# Reading the interface between a nanobody and a ribonuclease P protein

The starting design is a 115-residue nanobody modelled against the protein component of ribonuclease P from Halieaceae.

Target sequence: MTDSKQDSSFGRHKRLLTKSDYQHVFDNAPFKASSQSFLLLAKPSLGDTSRLGLVIAKKHIKTAVGRNRVKRQARELFRCQKEGALPLDMILLARSGAGSLDTKFIRIAITKMIEKVQTQASRNVSEHRKANASVAD

Starting nanobody: EVQLVESGGGLVQAGESLRLSCAASGSLSGLYSIGWYRQPPGKQREGVAAIILGYMIYYAESVKGRFAISKANAKNTVYLQMNSLRPEDTAVYYCKVQLIRPSYWGQGTQVTVSS

Predicted complex (target, then binder):
Amino acid sequence: MTDSKQDSSFGRHKRLLTKSDYQHVFDNAPFKASSQSFLLLAKPSLGDTSRLGLVIAKKHIKTAVGRNRVKRQARELFRCQKEGALPLDMILLARSGAGSLDTKFIRIAITKMIEKVQTQASRNVSEHRKANASVAD
Amino acid sequence: EVQLVESGGGLVQAGESLRLSCAASGSLSGLYSIGWYRQPPGKQREGVAAIILGYMIYYAESVKGRFAISKANAKNTVYLQMNSLRPEDTAVYYCKVQLIRPSYWGQGTQVTVSS
């Protein structure tokens, strides 16, 4: 995967910043993906782009180097989402063992999870459209 | 192809109310969200309120309790009721429709709140 030419600044507008931002996603997130090493929660974003929050606890990844490696990969893959991705607020949580994964496997897992929650959001649009069409009044 | 026409902006005193309207024309097949965004002077555009997946209603924290979004499905029109307006609500307000792939923006309507 090559780093693309999208506006790739990972500034404040692309991050969940406050406790309230995180709690909003934690409360009844409709889209989820998981692996042995990670959990990704996603909820529709109010903004016009997606935002990412990270929960990479010391209890799950003991070394700062390991935690920063996971954070860097997550932020990079998040920035490289395809044009036209639906705006989602996402929280990536690390589980025990995530810090010992090779970078290649970290990238594969996170990429698959991002794709999964985007697919769930797209399918939900299709299902909701059908329900609206069948409910007259 | 979707076209959006906003209306209802203007100049008001702090504490007063305004109601913005956004009339959507064209096909809304695959509607993910419809909502309101604003760009204050010299700042980046920010989300204000949206109806997502036809039922989730989100508000920015700065407007919670003061603004209310609603939709008249028969007219494909979305409203933003803005109460207890403050000078910091001064901005160009945009209507946005997000379908699965394309998004569409209105041209914007100016809201100015004087103290």

Every structure and binding outcome here is computed, and none comes from an experiment. Numbering runs sequentially along each chain, without an antibody scheme.

The nanobody's CDR2 rests Ile52, Met56 and Tyr58 on target Pro44, while Leu53 and Tyr55 meet the target helix bearing Asn124, Val125 and His128. Tyr32 of CDR1 and Gln98 of CDR3 lie against target Leu86 and Pro87, and the nanobody's Ile100 touches target Val125. Framework residues Tyr37 and Trp105 flank target Asp48.

Each trial modifies the incumbent, the best design so far, and is compared with it.

## Trial 1: Y58W

Is Y58W likely to improve, impair or maintain binding?

Prediction: It likely impairs binding severely.

The nanobody's Tyr58 nestles against target His24 and Pro44 through Leu46, hydrogen bonding to the Pro44 backbone. Tryptophan is bulkier and lacks the hydroxyl, so it may fit poorly. The variant has no reliable placement to confirm this.

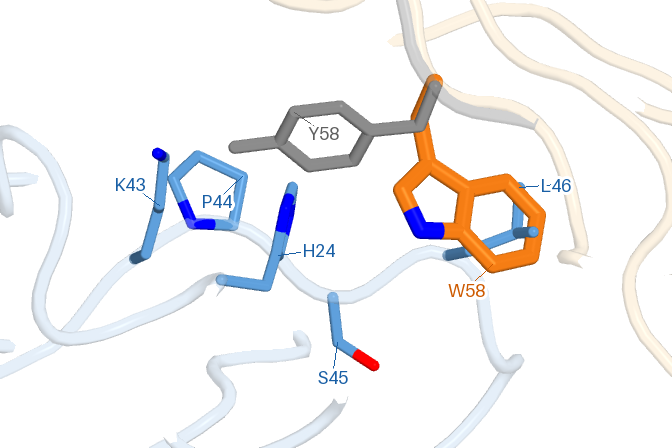
Y58W, overlaid on the incumbent's pose near target His24, Pro44 and Leu46, with the old side chain gray, the new one orange and target residues blue. Here and below, any dashes link polar atoms that lie close in one sampled model; the text goes by what most predictions agree on, which may be fewer bonds.

## Trial 2: Y32R + K96R + Q98M + I100P

Suppose these substitutions are swapped in. Is that an upgrade?

Prediction: No, a large downgrade.

The nanobody's Tyr32, Gln98 and Ile100 together cover target Leu86, Pro87 and Val125, while its Lys96 grazes target Asp48. Putting a charge on that greasy patch could be costly, as could stiffening CDR3 with proline. The pose becomes uncertain, and no single culprit can be named.

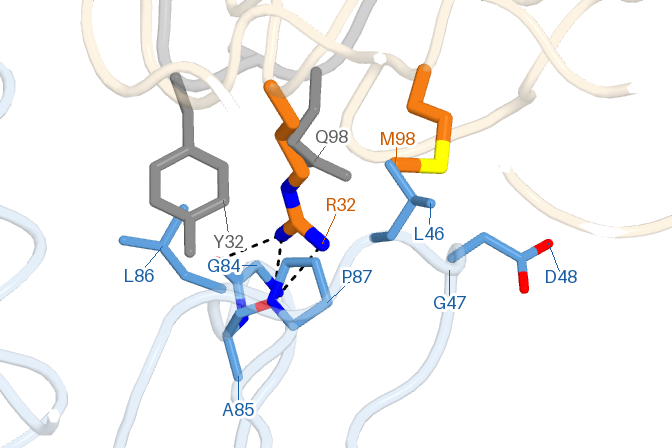
Y32R and Q98M near target Leu86 and Pro87.

## Trial 3: I100Y

Would I100Y help or hurt the interaction?

Prediction: Hurt, plainly.

Ile100 in CDR3 makes a compact hydrophobic contact with target Val125. A long ring with a polar tip may suit that spot less well, though the variant cannot be placed with confidence.

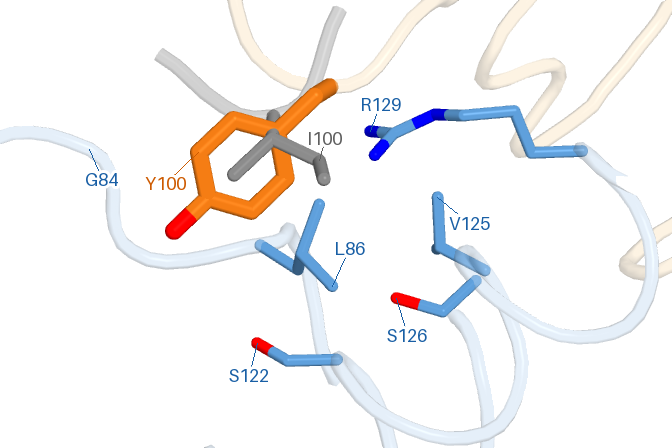
I100Y near target Ser122, Val125 and Arg129.

## Trial 4: M56V + K96N

What is the expected effect of this pair?

Prediction: It is expected to diminish binding greatly.

Valine may be too short to reach target Pro44 as the nanobody's Met56 does, and asparagine removes the positive charge near target Asp48. Either could matter, and no dependable pose emerges.

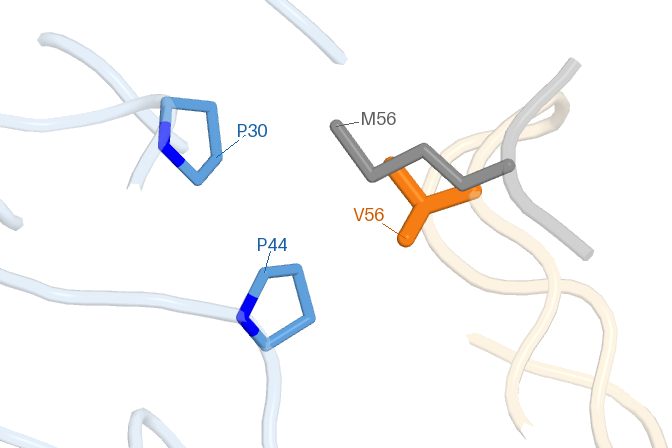
M56V beside target Pro30 and Pro44.

## Trial 5: L53N

How should L53N rank against the incumbent?

Prediction: Clearly below it.

The nanobody's Leu53 leans on target Asn124 and Val125, and its backbone hydrogen bonds to target His128. Polar asparagine probably gives up useful hydrophobic packing, although its position is unresolved.

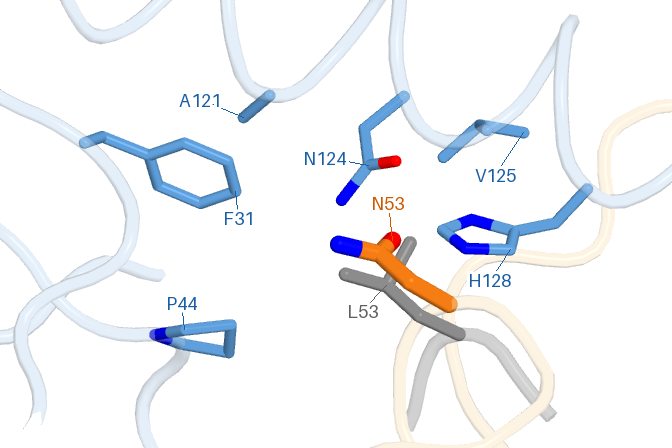
L53N near target Asn124, Val125 and His128.

## Trial 6: Y58R

Is Y58R likely to improve, impair or maintain binding?

Prediction: It likely improves binding by a clear margin.

Like tyrosine, the nanobody's Arg58 contacts target His24 and Leu46 and hydrogen bonds to the Pro44 backbone. It packs less on target Pro44 and Ser45 but adds a hydrogen bond to His24. Its flexible reach and hydrogen-bond donors seem to outweigh the like charge of nearby target Arg51. This variant becomes the incumbent.

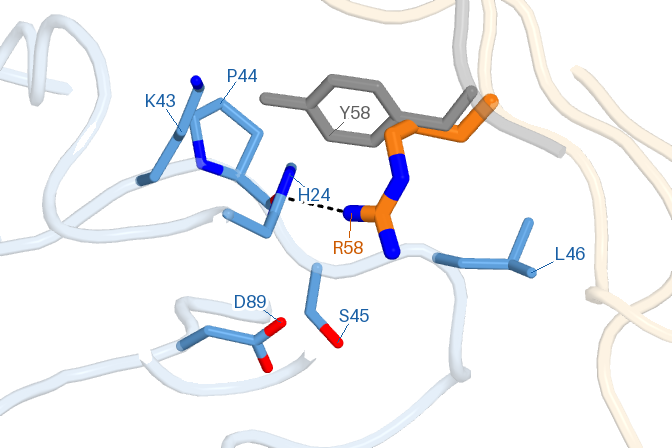
Y58R among target His24, Pro44, Leu46 and Asp89.

## Trial 7: I57R + L99N

Would swapping in this pair be an upgrade?

Prediction: No, a clear downgrade.

Nanobody position 57 makes no lasting target contact with either side chain. Position 99 still brushes target Leu86 and now brushes Arg129 too. These marginal contacts do not explain the loss.

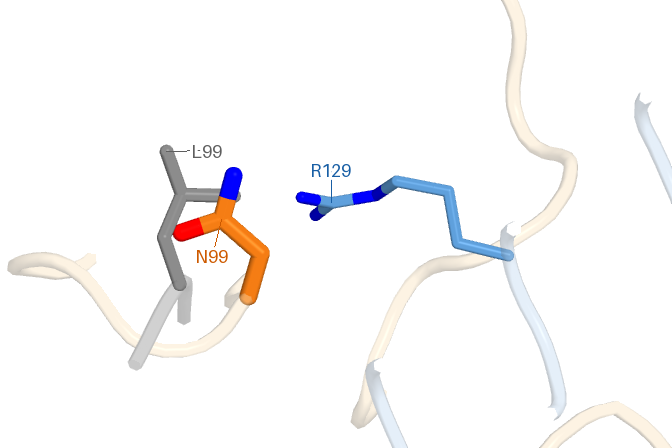
L99N near target Arg129.

## Trial 8: L31P + Y32F + A50Y + R58K

Would this combination help or hurt?

Prediction: Hurt, badly.

In the nanobody, phenylalanine lacks the hydroxyl of Tyr32, which hydrogen bonds to the target's Pro87 backbone, and lysine has fewer donors than Arg58. Proline constrains CDR1, while tyrosine adds bulk where Ala50 skims target Leu46. With no trustworthy pose, these possible causes stay entangled.

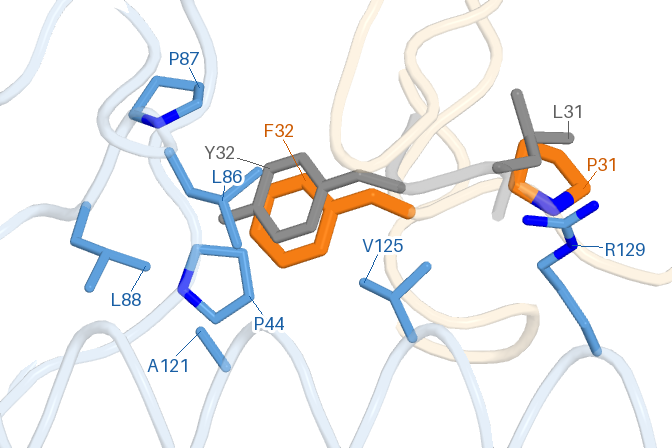
Y32F and L31P near target Leu86, Pro87 and Val125.

## Trial 9: L53F + S103L

Briefly, what effect should this pair have?

Prediction: It is expected to diminish binding noticeably.

The nanobody's Phe53 keeps leucine's contacts with target Phe31, Asn124 and Val125, and adds Pro44 and His128. Nanobody position 103 stays off the interface. The contacts leave the decline unexplained, a reminder that more packing need not mean a better design.

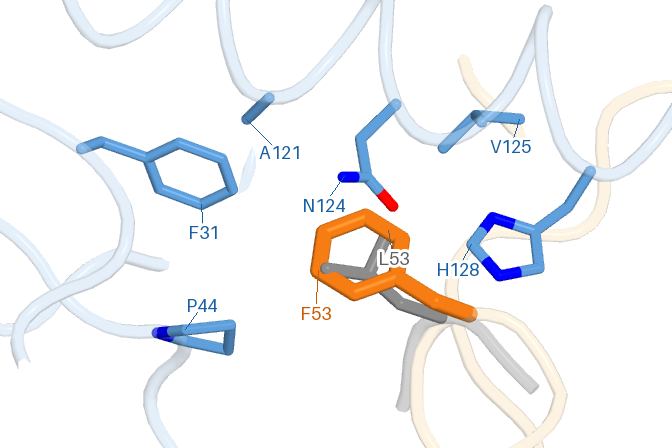
L53F among target Phe31, Pro44, Val125 and His128.

## Trial 10: Y32P + A50P + I51P + Q98V

Where should this variant rank against the incumbent?

Prediction: Far below it.

The nanobody loses the Tyr32 ring over target Leu86 and Pro87, and Gln98, lightly touching the same pair, is shortened. Consecutive prolines may also distort the strand entering CDR2. The binding geometry is too uncertain to apportion blame.

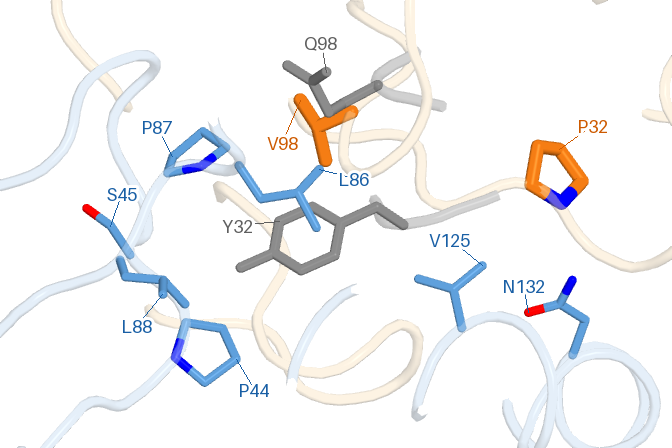
Y32P and Q98V, overlaid on the incumbent's pose near target Leu86 and Pro87.

## Trial 11: Y32R + I57Y + R58S + I100T

Is this set likely to improve, impair or maintain binding?

Prediction: It likely impairs binding severely.

Serine probably cannot reach target His24 as the nanobody's Arg58 does, and replacing its Tyr32 and Ile100 makes the surface facing target Val125 more polar. Its Ile57 has no stable contact to lose. No convincing pose remains, so these causes are only candidates.

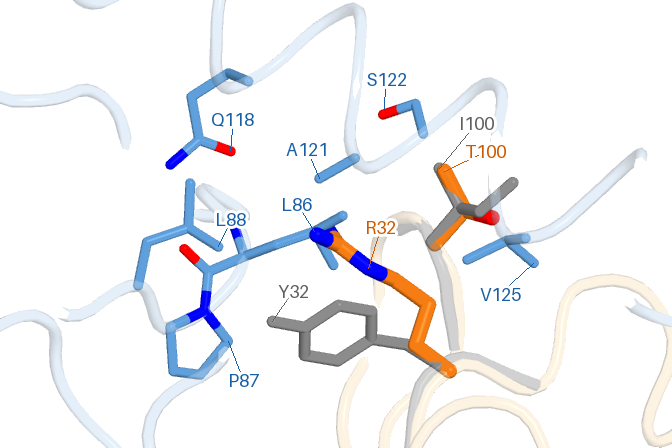
Y32R and I100T, overlaid on the incumbent's pose near target Pro87 and Val125.

## Trial 12: L31I

Suppose L31I goes in alone. Is that an upgrade?

Prediction: No, more of a wash.

Leu31 in CDR1 only grazes target Val125 and Asn132, and isoleucine grazes just Val125. Exchanging similar side chains at the rim appears to matter little, and the incumbent stays.

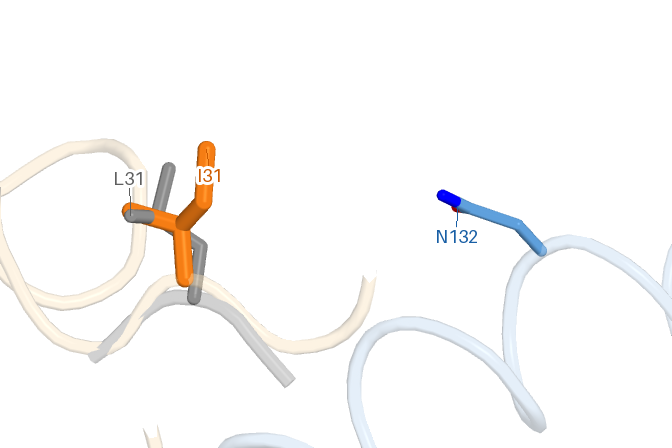
L31I near target Asn132.

## Trial 13: L31N + L53A + G54D + L99E

Would these substitutions help or hurt?

Prediction: Hurt, by a wide margin.

Alanine removes most of the nanobody's Leu53, which meets target Phe31, Asn124 and Val125. Replacing its Gly54 may strain the CDR2 turn, and its peripheral Leu31 and Leu99 turn polar. The variant has no settled pose, and the effects cannot be separated.

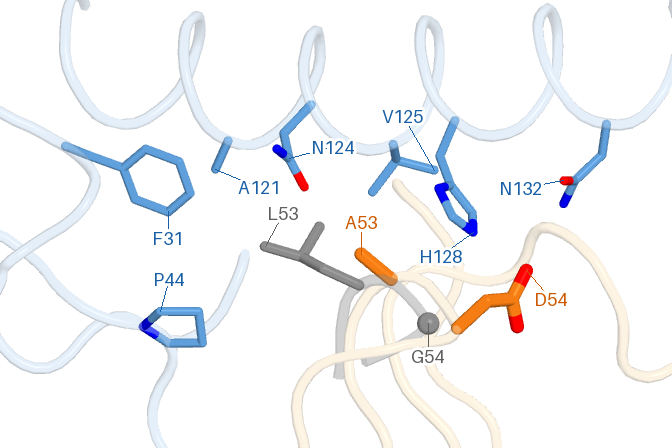
L53A and G54D near target Phe31, Asn124, Val125 and His128.

## Trial 14: Y55N

In short, what is the expected effect of Y55N?

Prediction: It is expected to have essentially no effect.

The nanobody's Tyr55 lies against target His128, whereas asparagine makes no sustained contact. That packing seems dispensable in this design. The incumbent keeps its tyrosine.

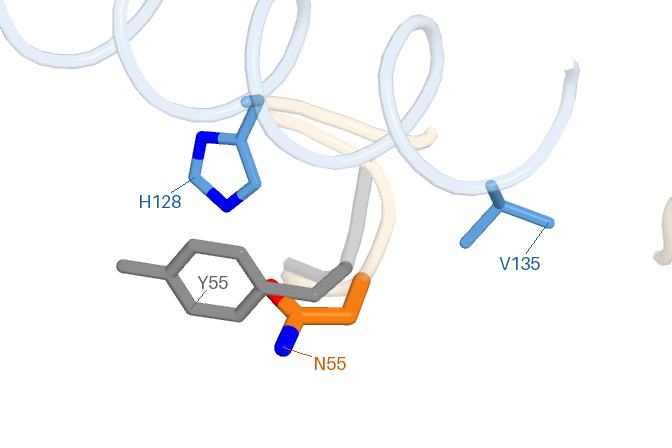
Y55N near target His128 and Val135.

## Trial 15: I51V + I52L

How should this pair rank against the incumbent?

Prediction: Clearly above it.

Nanobody position 51 remains off the interface, and Leu52 rests on target Pro44 as isoleucine does. The differences lie nearby: the nanobody's Tyr32 and Leu53 now also reach Pro44, while its Arg58 loses the bond to that residue's backbone. Closer enclosure of the proline may explain the gain. Both substitutions are carried forward, with the credit unassigned.

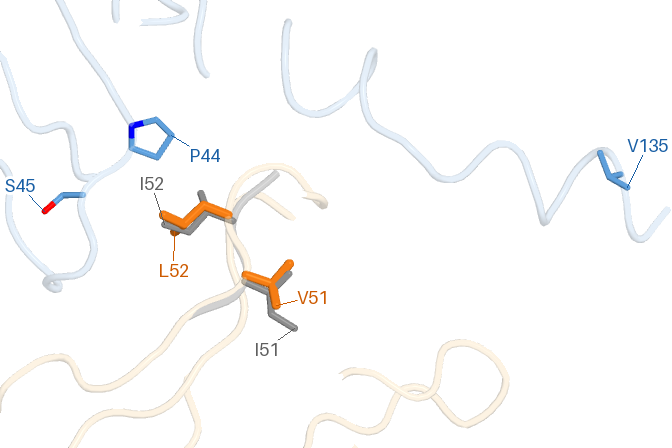
I52L and I51V near target Pro44 and Ser45.

## Trial 16: L31I + L53F

Is this pair likely to improve, impair or maintain binding?

Prediction: It likely impairs binding, plainly.

The pose moves. The nanobody's Phe53 keeps target Phe31 and Pro44 and spreads onto Leu86 through Leu88 and Val125, while its Ile31 brushes target Arg129 instead of Val125. Its Lys96 gains a salt bridge to target Asp48.

However, the nanobody's Tyr32 loses target Pro44 and its bond to the Pro87 backbone, and its Tyr37 loses a bond to the target's Gly47 backbone. The new ring may be intruding on Tyr32's patch.

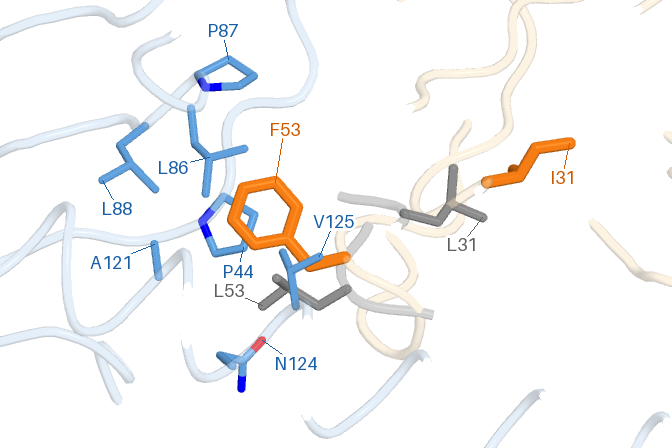
L53F and L31I with target Pro44, Leu86, Pro87 and Val125.

## Trial 17: S29K + G30D

Would swapping in these charges be an upgrade?

Prediction: No, about even.

In CDR1, Lys29 gains contact with target Arg129, and Asp30 skims target Ser126 and Arg129 as well as Val125. The nanobody's Ile100 also picks up target Ser122. No salt bridge appears, and these peripheral additions seem to count for little. The incumbent stands.

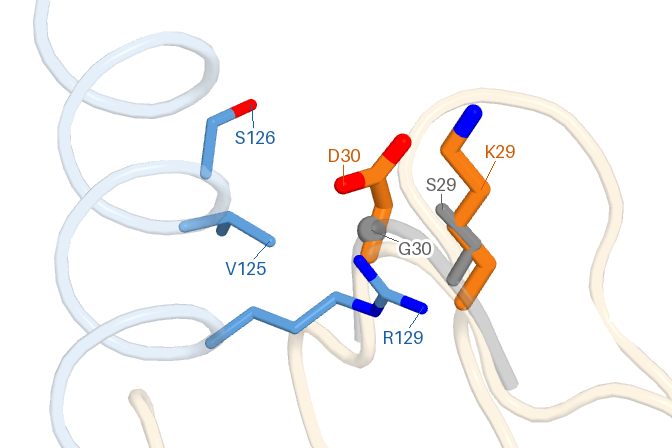
G30D and S29K near target Val125, Ser126 and Arg129.

## Trial 18: L31I + L52F + L53F + P102G

Would this combination help or hurt?

Prediction: Help, clearly.

The nanobody shifts, with Phe52 covering target Pro44 and Ser45, and Phe53 spanning target Phe31, Pro44, Asn124 and Val125. Its Ile31 still grazes Val125, and its Gly102 stays off the interface. The nanobody's Tyr55 gains a hydrogen bond to target Asn124. Its Tyr37 trades target Gly47 and Asp48 contacts for packing on Leu46, and its Met56 trades target Lys43 for Pro30.

Only L52F and P102G separate this variant from trial 16, so one or both turn the result around, perhaps by letting Phe53 settle toward the helix. All four substitutions are kept.

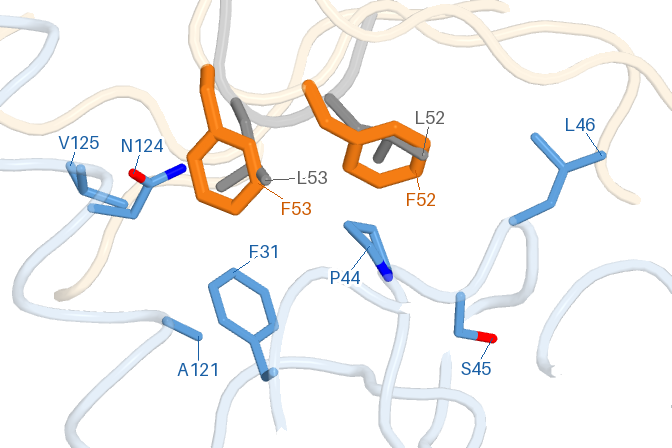
L53F and L52F with target Phe31, Pro44, Ser45 and Val125.

## The final design

The best design overall comes from trial 18 and differs from the start by L31I + I51V + I52F + L53F + Y58R + P102G. It has a confidently modelled interface and is predicted to bind far better than the starting nanobody.

Final nanobody: EVQLVESGGGLVQAGESLRLSCAASGSLSGIYSIGWYRQPPGKQREGVAAVFFGYMIRYAESVKGRFAISKANAKNTVYLQMNSLRPEDTAVYYCKVQLIRGSYWGQGTQVTVSS

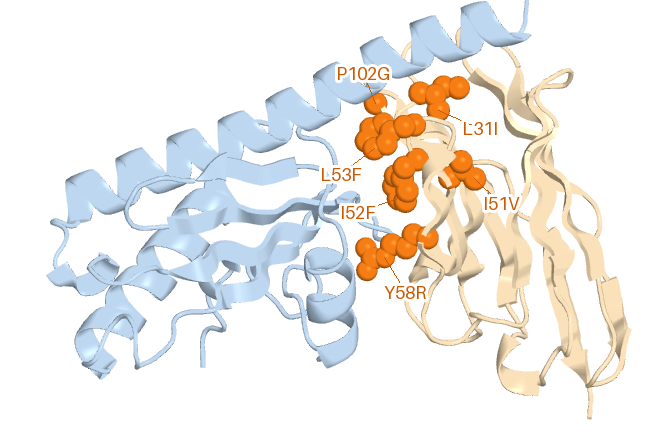
The final complex, with the target pale blue, the nanobody pale orange and side chains that differ from the start as orange spheres.

## What this target wants from a binder

The predictions favor hydrophobic enclosure of target Pro44, supplied by the nanobody's Tyr32, Phe52, Phe53 and Met56. Phe53 is favored only in context, since it appears in two losing variants that lack Phe52 and Gly102.

At nanobody position 58 they favor arginine over tyrosine, and strongly over tryptophan. In the final model it hydrogen bonds to target His24 and the Pro44 backbone and forms a salt bridge with target Asp89.

They also favor retaining the nanobody's Tyr32 and Gln98 at target Pro87, and its compact Ile100 on target Val125. Its Lys96 and Trp105 meet target Asp48, and its Tyr37 bonds to the target's Leu46 backbone. Of these, only Ile100 is tested alone.

The predictions disfavor asparagine at nanobody position 53, tyrosine at 100, and the combinations that introduce prolines or replace Tyr32. They are largely indifferent to the tested charges at nanobody positions 29 and 30, isoleucine at 31 and asparagine at 55, suggesting that the surface around target Pro44 deserves more attention than the rim.